The target is a bacterial PAS fold-3 domain-containing protein, possibly just one domain of it: METPPRSLVENLLDGAGFYSWSLSTNTLTADAAFAAIYEIGEDDLEKGVPVEAILERIVEEDRPRLAARIHDVILGGRPFVSPYRIRCADGRIRSLLSMGSCSKDQNGVPSIYSGIVLIEREMEIKLNASGLEKHIDAALDLAKIGGLELTQRYLSSALRSL

The starting design is a 77-residue minibinder: MSQLQKVMKNFMIILRKEFLKLQKKIDAGEASEEEVLLHKEMGFMMRIAYFFAVRMNNASDNPELKKAIEETKKTVF

Computed backbone of the complex, before any changes:
Amino acid sequence: METPPRSLVENLLDGAGFYSWSLSTNTLTADAAFAAIYEIGEDDLEKGVPVEAILERIVEEDRPRLAARIHDVILGGRPFVSPYRIRCADGRIRSLLSMGSCSKDQNGVPSIYSGIVLIEREMEIKLNASGLEKHIDAALDLAKIGGLELTQRYLSSALRSL
Amino acid sequence: MSQLQKVMKNFMIILRKEFLKLQKKIDAGEASEEEVLLHKEMGFMMRIAYFFAVRMNNASDNPELKKAIEETKKTVF
């Protein structure tokens, strides 16, 4: 079982993080990818941080809108997809896309706000024909190296159908 | 079930419910342009969640998470 080229999914998951925010304790935990995206220590996120630690990384101009929309979802509003920007330690701005939802406890009280964040460029790979074309090209190269003639024909046909 | 698996399961269930509500509006010709875009974006996020959840479930087989994975798969794939 040798190493194929990285799939589109693997590339997306490298740039996508999952988080869980307990409203009652104001404790946000998240995975290693989220930690890398936000440049927050993995140990800190494993133990949990207050949501304010996340908000401080968000560009100030984006905070009020994002906070208001999150609050609306907590109150029972429809989940939303929102672009927003964070400031990296080196001063660069990173564009993110996120979607979250809020679950309720057994008493119907909002309890856990959770969601996915991803680097905006990674979303384009999933939805962009150029990204699909790139991955098919990589698979075709491997098929040529492996002498897989039938597979080469199917992959070439897939490229032409784009 | 680990706490992370429970959170992911609930996230997937909520997104699927909202996605299907939007699908109903689209099928009825009642969805706004914003709702059509949200439906597309939500479908994308559900596919991302599916792959996260499969990776989680590979580490620890959990019937409730597995059910959410299968329901999501049927819905957006």
């Amino acid at each position: 079982m040798e190493t194929p080229p990285r799939s589109l999914v693997e590339n997306l998951l490298d740039g996508a993080g999952f988080y869980s925010w307990s409203l009652s304790t104001n404790t946000l935990t998240a995975d290693a990818a989220f930690a890398a995206i936000y440049e927050i220590g993995e140990d800190d996120l494993e133990k949990g941080v207050p949501v304010e630690a996340i908000l401080e990384r968000i560009v100030e101009e984006d905070r009020p809108r994002l906070a208001a929309r999150i609050h609306d979802v907590i109150l029972g509003g429809r989940p939303f997809v929102s672009p927003y920007r964070i400031r990296c330690a080196d001063g660069r701005i990173r564009s993110l896309l996120s979607m979250g939802s809020c679950s309720k406890d057994q008493n119907g009280v909002p309890s856990i706000y959770s969601g996915i964040v991803l680097i905006e460029r990674e979303m384009e790979i999933k939805l962009n024909a150029s990204g699909l074309e790139k991955h098919i090209d990589a698979a075709l190269d491997l098929a040529k190296i492996g002498g897989l003639e039938l597979t080469q024909r199917y992959l070439s046909s897939a490229l032409r159908s784009l | 079930m680990s706490q992370l698996q429970k959170v992911m399961k609930n996230f997937m269930i909520i997104l699927r419910k909202e996605f299907l509500k939007l699908q109903k509006k689209i099928d009825a010709g009642e969805a706004s342009e914003e709702e059509v875009l949200l439906h597309k974006e939500m479908g994308f996020m559900m596919r991302i969640a599916y792959f996260f959840a499969v990776r989680m479930n590979n580490a620890s087989d959990n019937p409730e998470l597995k059910k959410a994975i299968e329901e999501t798969k049927k819905t957006v794939f």

The site centres on the target's β-strands, where hydrophobic F18, M99, I116 and L118 lie among small residues such as G100, S101, S114 and G115. Target helices add V9, L12, L13, M123 and L127, while loops supply the charged D31 and R78. The binder lays two helices across this surface.

All structures and outcomes here are computer predictions of binding, not measurements. Each round ranks a variant against the best design so far, and its changes carry forward only if it comes out ahead.

Round 1 makes the change M45V in the binder's second helix, and predicted affinity is higher. Methionine reaches target L97, S98, M99, I116 and L118, whereas valine keeps only M99 and I116. Elsewhere, binder L38 gains contact with target F80. A compact side chain may let this version of the helix settle more comfortably, though the contacts alone do not explain the gain. M45V carries forward.

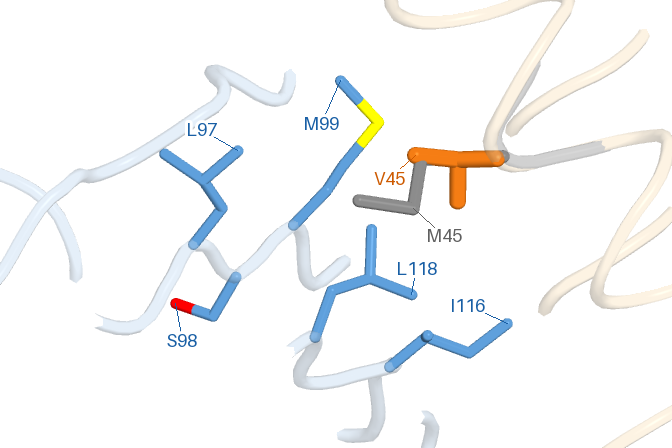
The M45V change, with the old side chain in gray, the new one in orange and target L97, S98, M99, I116 and L118 in blue. Throughout, dashed lines are the polar contacts of just the one model drawn; the text goes by what most predictions agree on, which may be fewer bonds.

Round 2 pairs E35D with A53G in the second helix, and the pair is predicted to be harmless. The shorter aspartate preserves the salt bridge to target R78, suggesting that either acid can serve there. Binder position 53 has no lasting contact with the target as alanine or glycine. With nothing gained, neither change is kept.

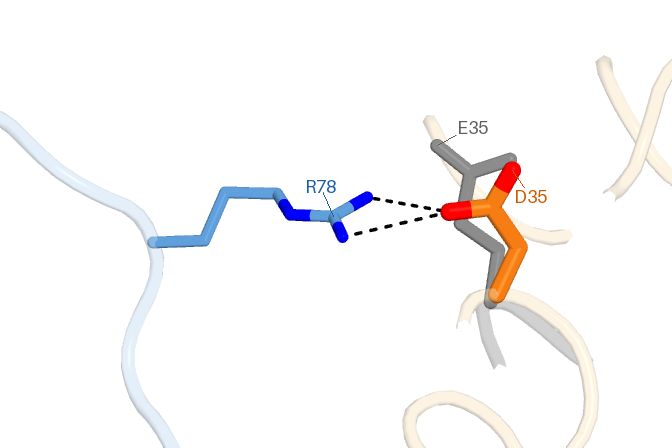
The E35D change beside target R78.

Round 3 tries F11H in the first helix, and the predicted effect is strongly negative. Phenylalanine lies across target F18, G100, S101, S114, G115 and I116. Histidine still touches the glycines and forms hydrogen bonds to S101 and the S114 backbone, but gives up F18 and I116. Glycines leave room on a strand for a partner's side chain, and polar bonds apparently cannot replace a hydrophobic group filling that room.

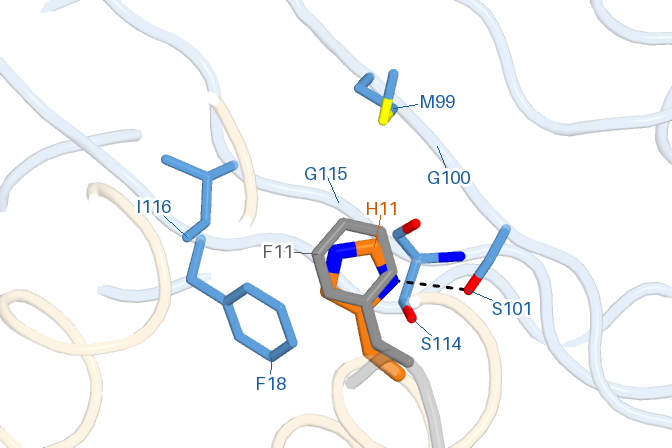
The F11H change among target F18, M99, G100, S101, S114, G115 and I116.

Round 4 combines N10Q in the first helix with F51E in the second, and is predicted to be very damaging. Glutamine rests against target S103, which asparagine only grazes. Binder F51 covers target V9, L12 and L13, while glutamate retains just a faint contact with V9. Putting a charge against this hydrophobic patch is the likelier cause, although the changes are not tested separately.

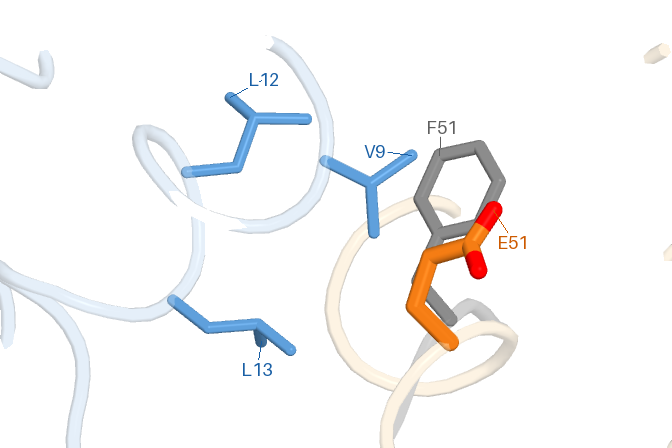
The F51E change facing target V9, L12 and L13.

Round 5 brings V7M to the first helix and L38V to the second, and predicted affinity is much lower. Both keep their target partners: F18, S20 and I112 for position 7, and R78 and F80 for position 38. Elsewhere, binder F51 loses target L12 and binder F52 loses target F18, while other contacts appear. The longer methionine might crowd the strands, but the contacts offer no clear explanation.

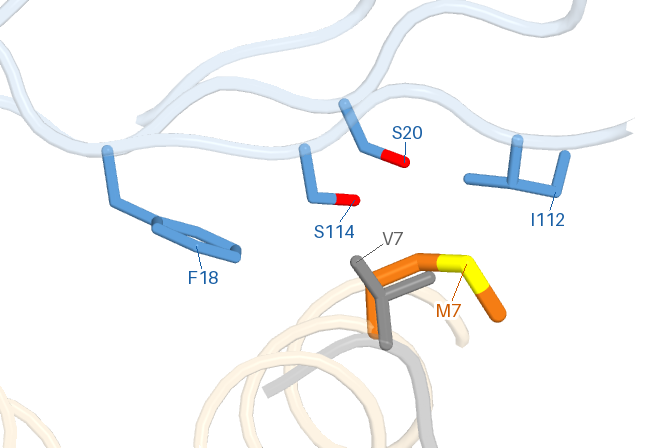
The V7M change with target F18, S20, I112 and S114.

Round 6 introduces I14Y and F52Y, one in each helix, and the combination is predicted to be harmful. Binder Y14 keeps target S101 and trades S103 for P79. Binder Y52 gains hydrogen bonds to target D31 and the F18 backbone but loses I116, as does binder V45. The new bonds may not repay the lost hydrophobic packing, though neither tyrosine can be blamed alone.

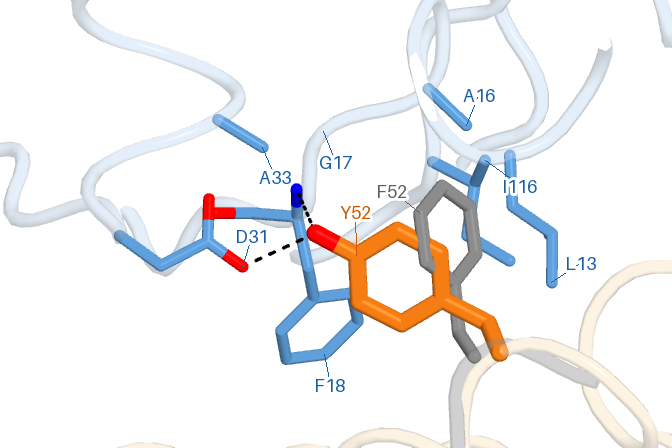
The F52Y change near target L13, A16, G17, F18, D31 and I116, with the old binder laid onto the new pose.

Round 7 tests F11Q, which is predicted to be highly damaging. The variant cannot be placed reliably on the target, so there are no new contacts to interpret. Like histidine, glutamine puts a polar group where phenylalanine meets target F18 and I116, strengthening the inference that this position needs a hydrophobic side chain.

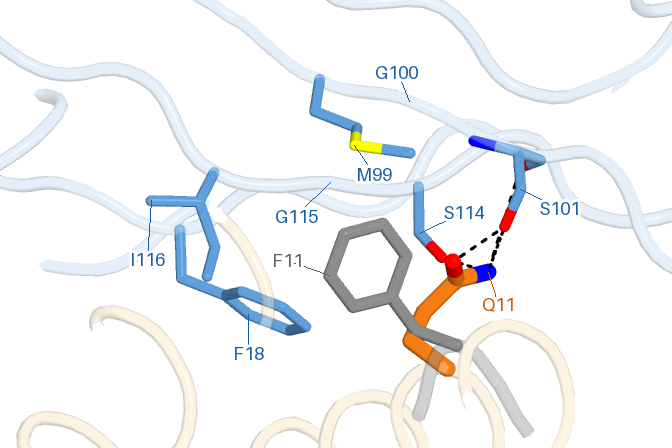
The F11Q change with target F18, M99, G100, S101, S114, G115 and I116.

Round 8 joins N10H to M56T, and the predicted effect is sharply negative. Histidine makes fuller contact with target S103 than asparagine does. In the second helix, threonine loses methionine's contact with target F18, and nearby binder F52 comes away from target A16, G17 and I116. Loosening this end of the helix plausibly explains the result, but a cost from histidine cannot be excluded.

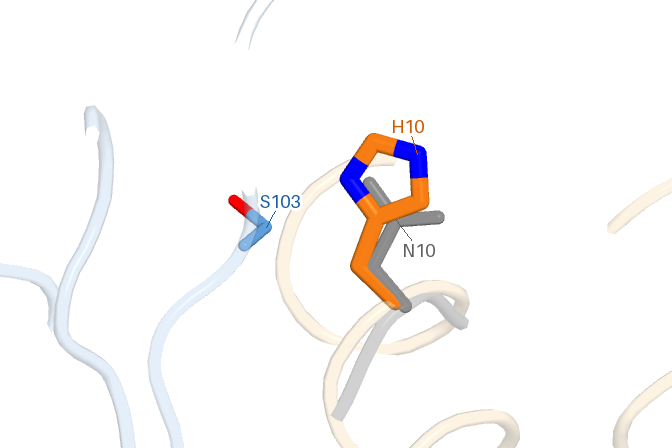
The N10H change beside target S103.

In round 9, E41D and I48R in the second helix leave predicted affinity far lower. Beforehand, binder E41 touches target V81 and binder I48 touches target I116; afterwards, no dependable arrangement of the complex emerges. Arginine would bring a long, charged side chain into hydrophobic surroundings, which seems more disruptive than shortening an acid, though the pair leaves this unresolved.

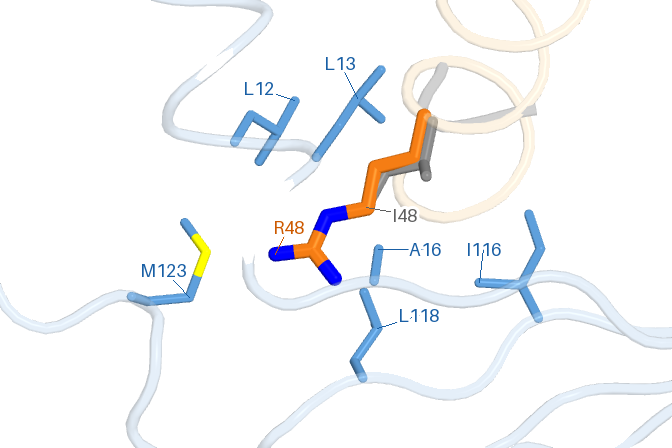
The I48R change near target L12, L13, A16, I116, L118 and M123, with the variant laid onto the earlier design's pose.

Round 10 combines V7G and F52K, and the pair is predicted to be advantageous. Valine's packing against target F18, S20 and I112 gives way to a hydrogen bond from the glycine backbone to target S114. Binder Q3 also gains hydrogen bonds to target S20 and T27, as though removing a side chain lets the first helix approach more closely.

Lysine loses phenylalanine's contact with target L13 but still lies along A16, G17, F18 and I116, adding a hydrogen bond to the A16 backbone and a salt bridge to D31. Its hydrocarbon stem and charged tip appear suited to a hydrophobic patch bordered by an acid. The credit cannot be divided, and both changes carry forward alongside M45V.

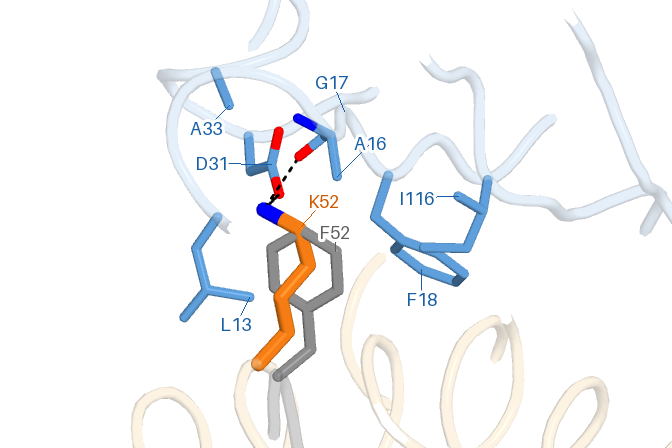
The F52K change among target L13, A16, G17, F18, D31 and I116.

Round 11 reverses a charge in the second helix with R55E, which is predicted to be tolerated. Arginine leans on target L13, whereas glutamate only brushes it. Neither forms a salt bridge with the target, which may be why the sign of the charge matters little. The best design so far keeps R55.

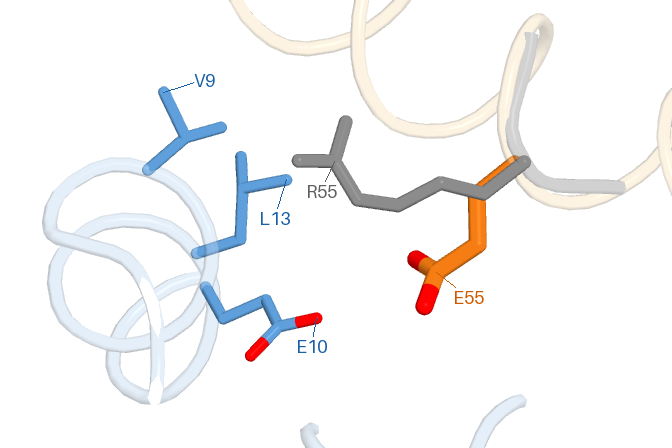
The R55E change near target V9, E10 and L13.

Round 12 makes the change Q3S near the start of the first helix, and predicted affinity hardly moves. Serine loses glutamine's hydrogen bonds to the backbone of target S20 and T27, but the bond from the binder's own backbone to S20 survives. The side-chain bonds thus look dispensable, perhaps because water can replace them. Q3 stays.

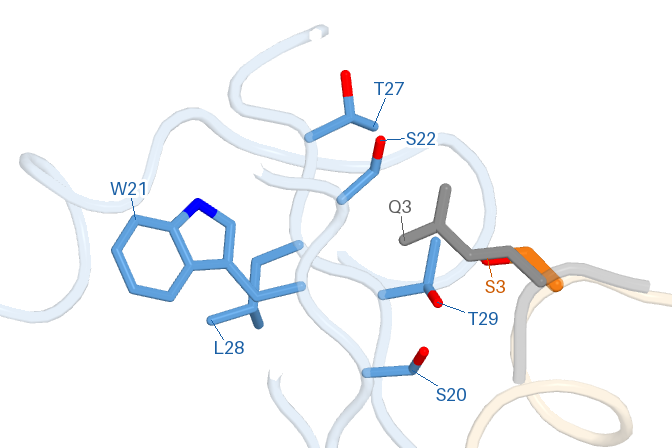
The Q3S change alongside target S20, W21, S22, T27, L28 and T29.

Round 13 tries V45Y, and the predicted effect is neutral. Tyrosine keeps target M99 and I116 and extends to V81 and L118, while binder F11 loses target S101 and S114. Gains and losses may offset each other. There is evidently room for a large ring here, but V45 remains.

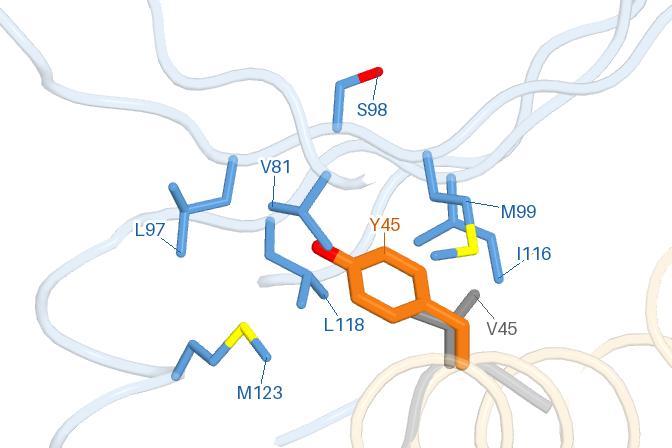
The V45Y change with target V81, M99, I116, L118 and M123.

Round 14 introduces F44L in the second helix, a change predicted to be harmless. Leucine loses target L118 but holds M123, K126 and L127, and binder I48 and F51 both pick up target L12. A hydrophobic side chain seems sufficient without an aromatic ring. The change is not carried forward.

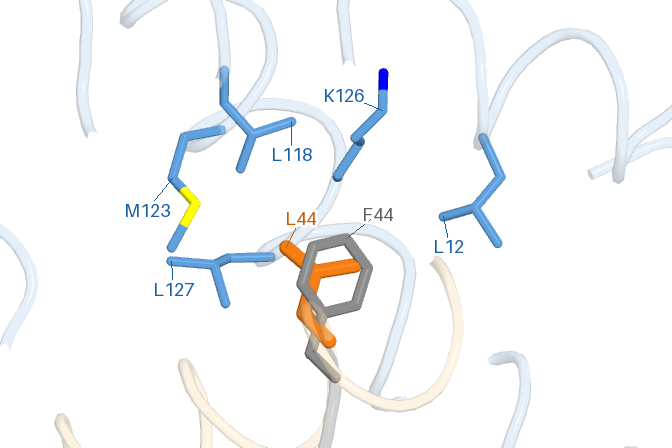
The F44L change among target L12, L118, M123, K126 and L127.

Round 15 pairs F11M with M12Q in the first helix, and predicted affinity is about the same. Methionine gives up target M99, G100 and S101 but retains F18, S114, G115 and I116. Binder position 12 makes no stable target contact in either form. Unlike histidine, methionine preserves packing against F18 and I116, suggesting that hydrophobicity matters more than a ring. Neither change is kept.

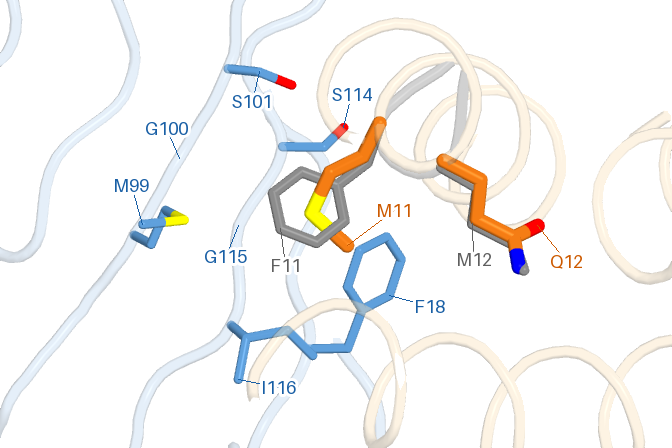
The F11M and M12Q changes with target F18, M99, G100, S101, S114, G115 and I116.

Round 16 restores the starting residue with V45M, which is predicted to be tolerated. Methionine adds target L118 and M123 to valine's M99 and I116, while binder F11 loses target M99, S101 and S114. Valine's advantage from round 1 is no longer apparent with binder G7 and K52 present, so a change's value seems to depend on the rest of the design. V45 stays.

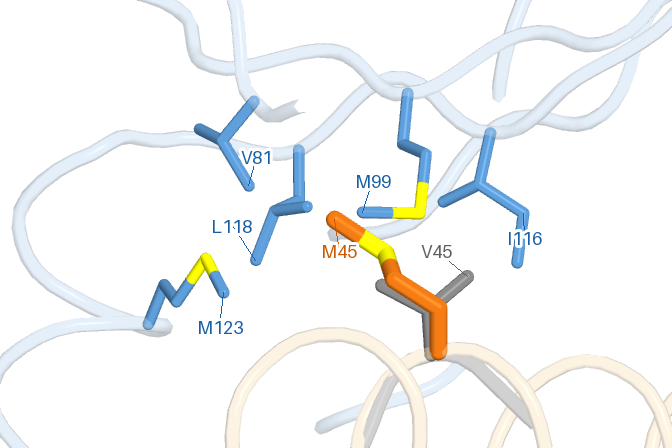
The V45M change near target V81, M99, I116, L118 and M123.

Round 17 tests L4F in the first helix, with little predicted effect. Phenylalanine keeps target F18, A30 and D31 and exchanges Y19 for T29, while binder Q3 adds contacts with target S20 and S22. Either hydrophobic residue appears to cover this patch adequately, and L4 is retained.

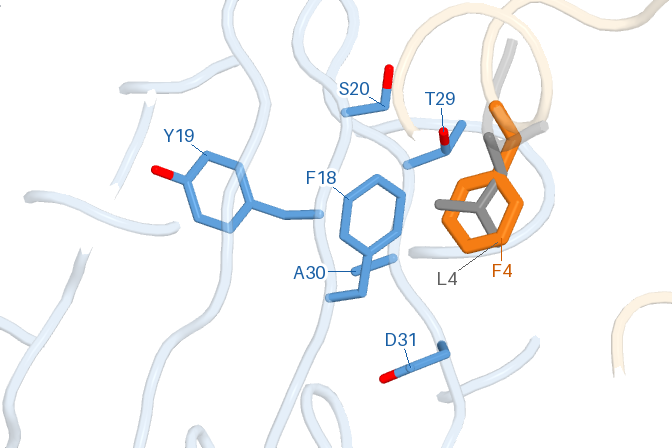
The L4F change beside target F18, Y19, S20, T29, A30 and D31.

The best design overall comes from round 10 and carries V7G, M45V and F52K. Its predicted affinity is far higher than the starting design's, and its interface is modelled with confidence.

Its sequence is: MSQLQKGMKNFMIILRKEFLKLQKKIDAGEASEEEVLLHKEMGFVMRIAYFKAVRMNNASDNPELKKAIEETKKTVF

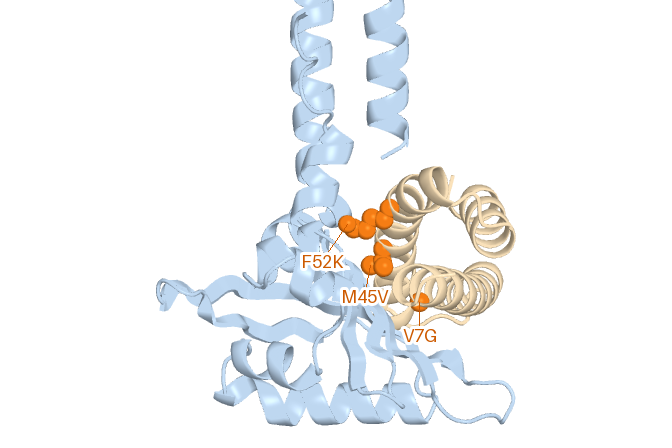
The whole final complex, with the target in pale blue, the binder in pale orange and the side chains that differ from the start as orange spheres.

Against this target, the predictions favor a hydrophobic centre with polar contacts around it. Binder position 11 needs a sizeable nonpolar side chain, phenylalanine or methionine, reaching target F18 and I116. Positions 4, 44 and 45 accept hydrophobic residues of different shapes. Glycine at 7 and lysine at 52 are favored as a pair, bonding to target S114 and D31 respectively, and either acid at 35 can partner target R78.

The clearest thing to avoid is a polar residue at binder position 11. With less certainty, because the changes come in pairs, the predictions also favor keeping binder I48, F51 and M56 hydrophobic, and disfavor methionine at 7 with valine at 38, or tyrosines at both 14 and 52. Extra hydrogen bonds appear to be a poor trade when they cost the central hydrophobic packing.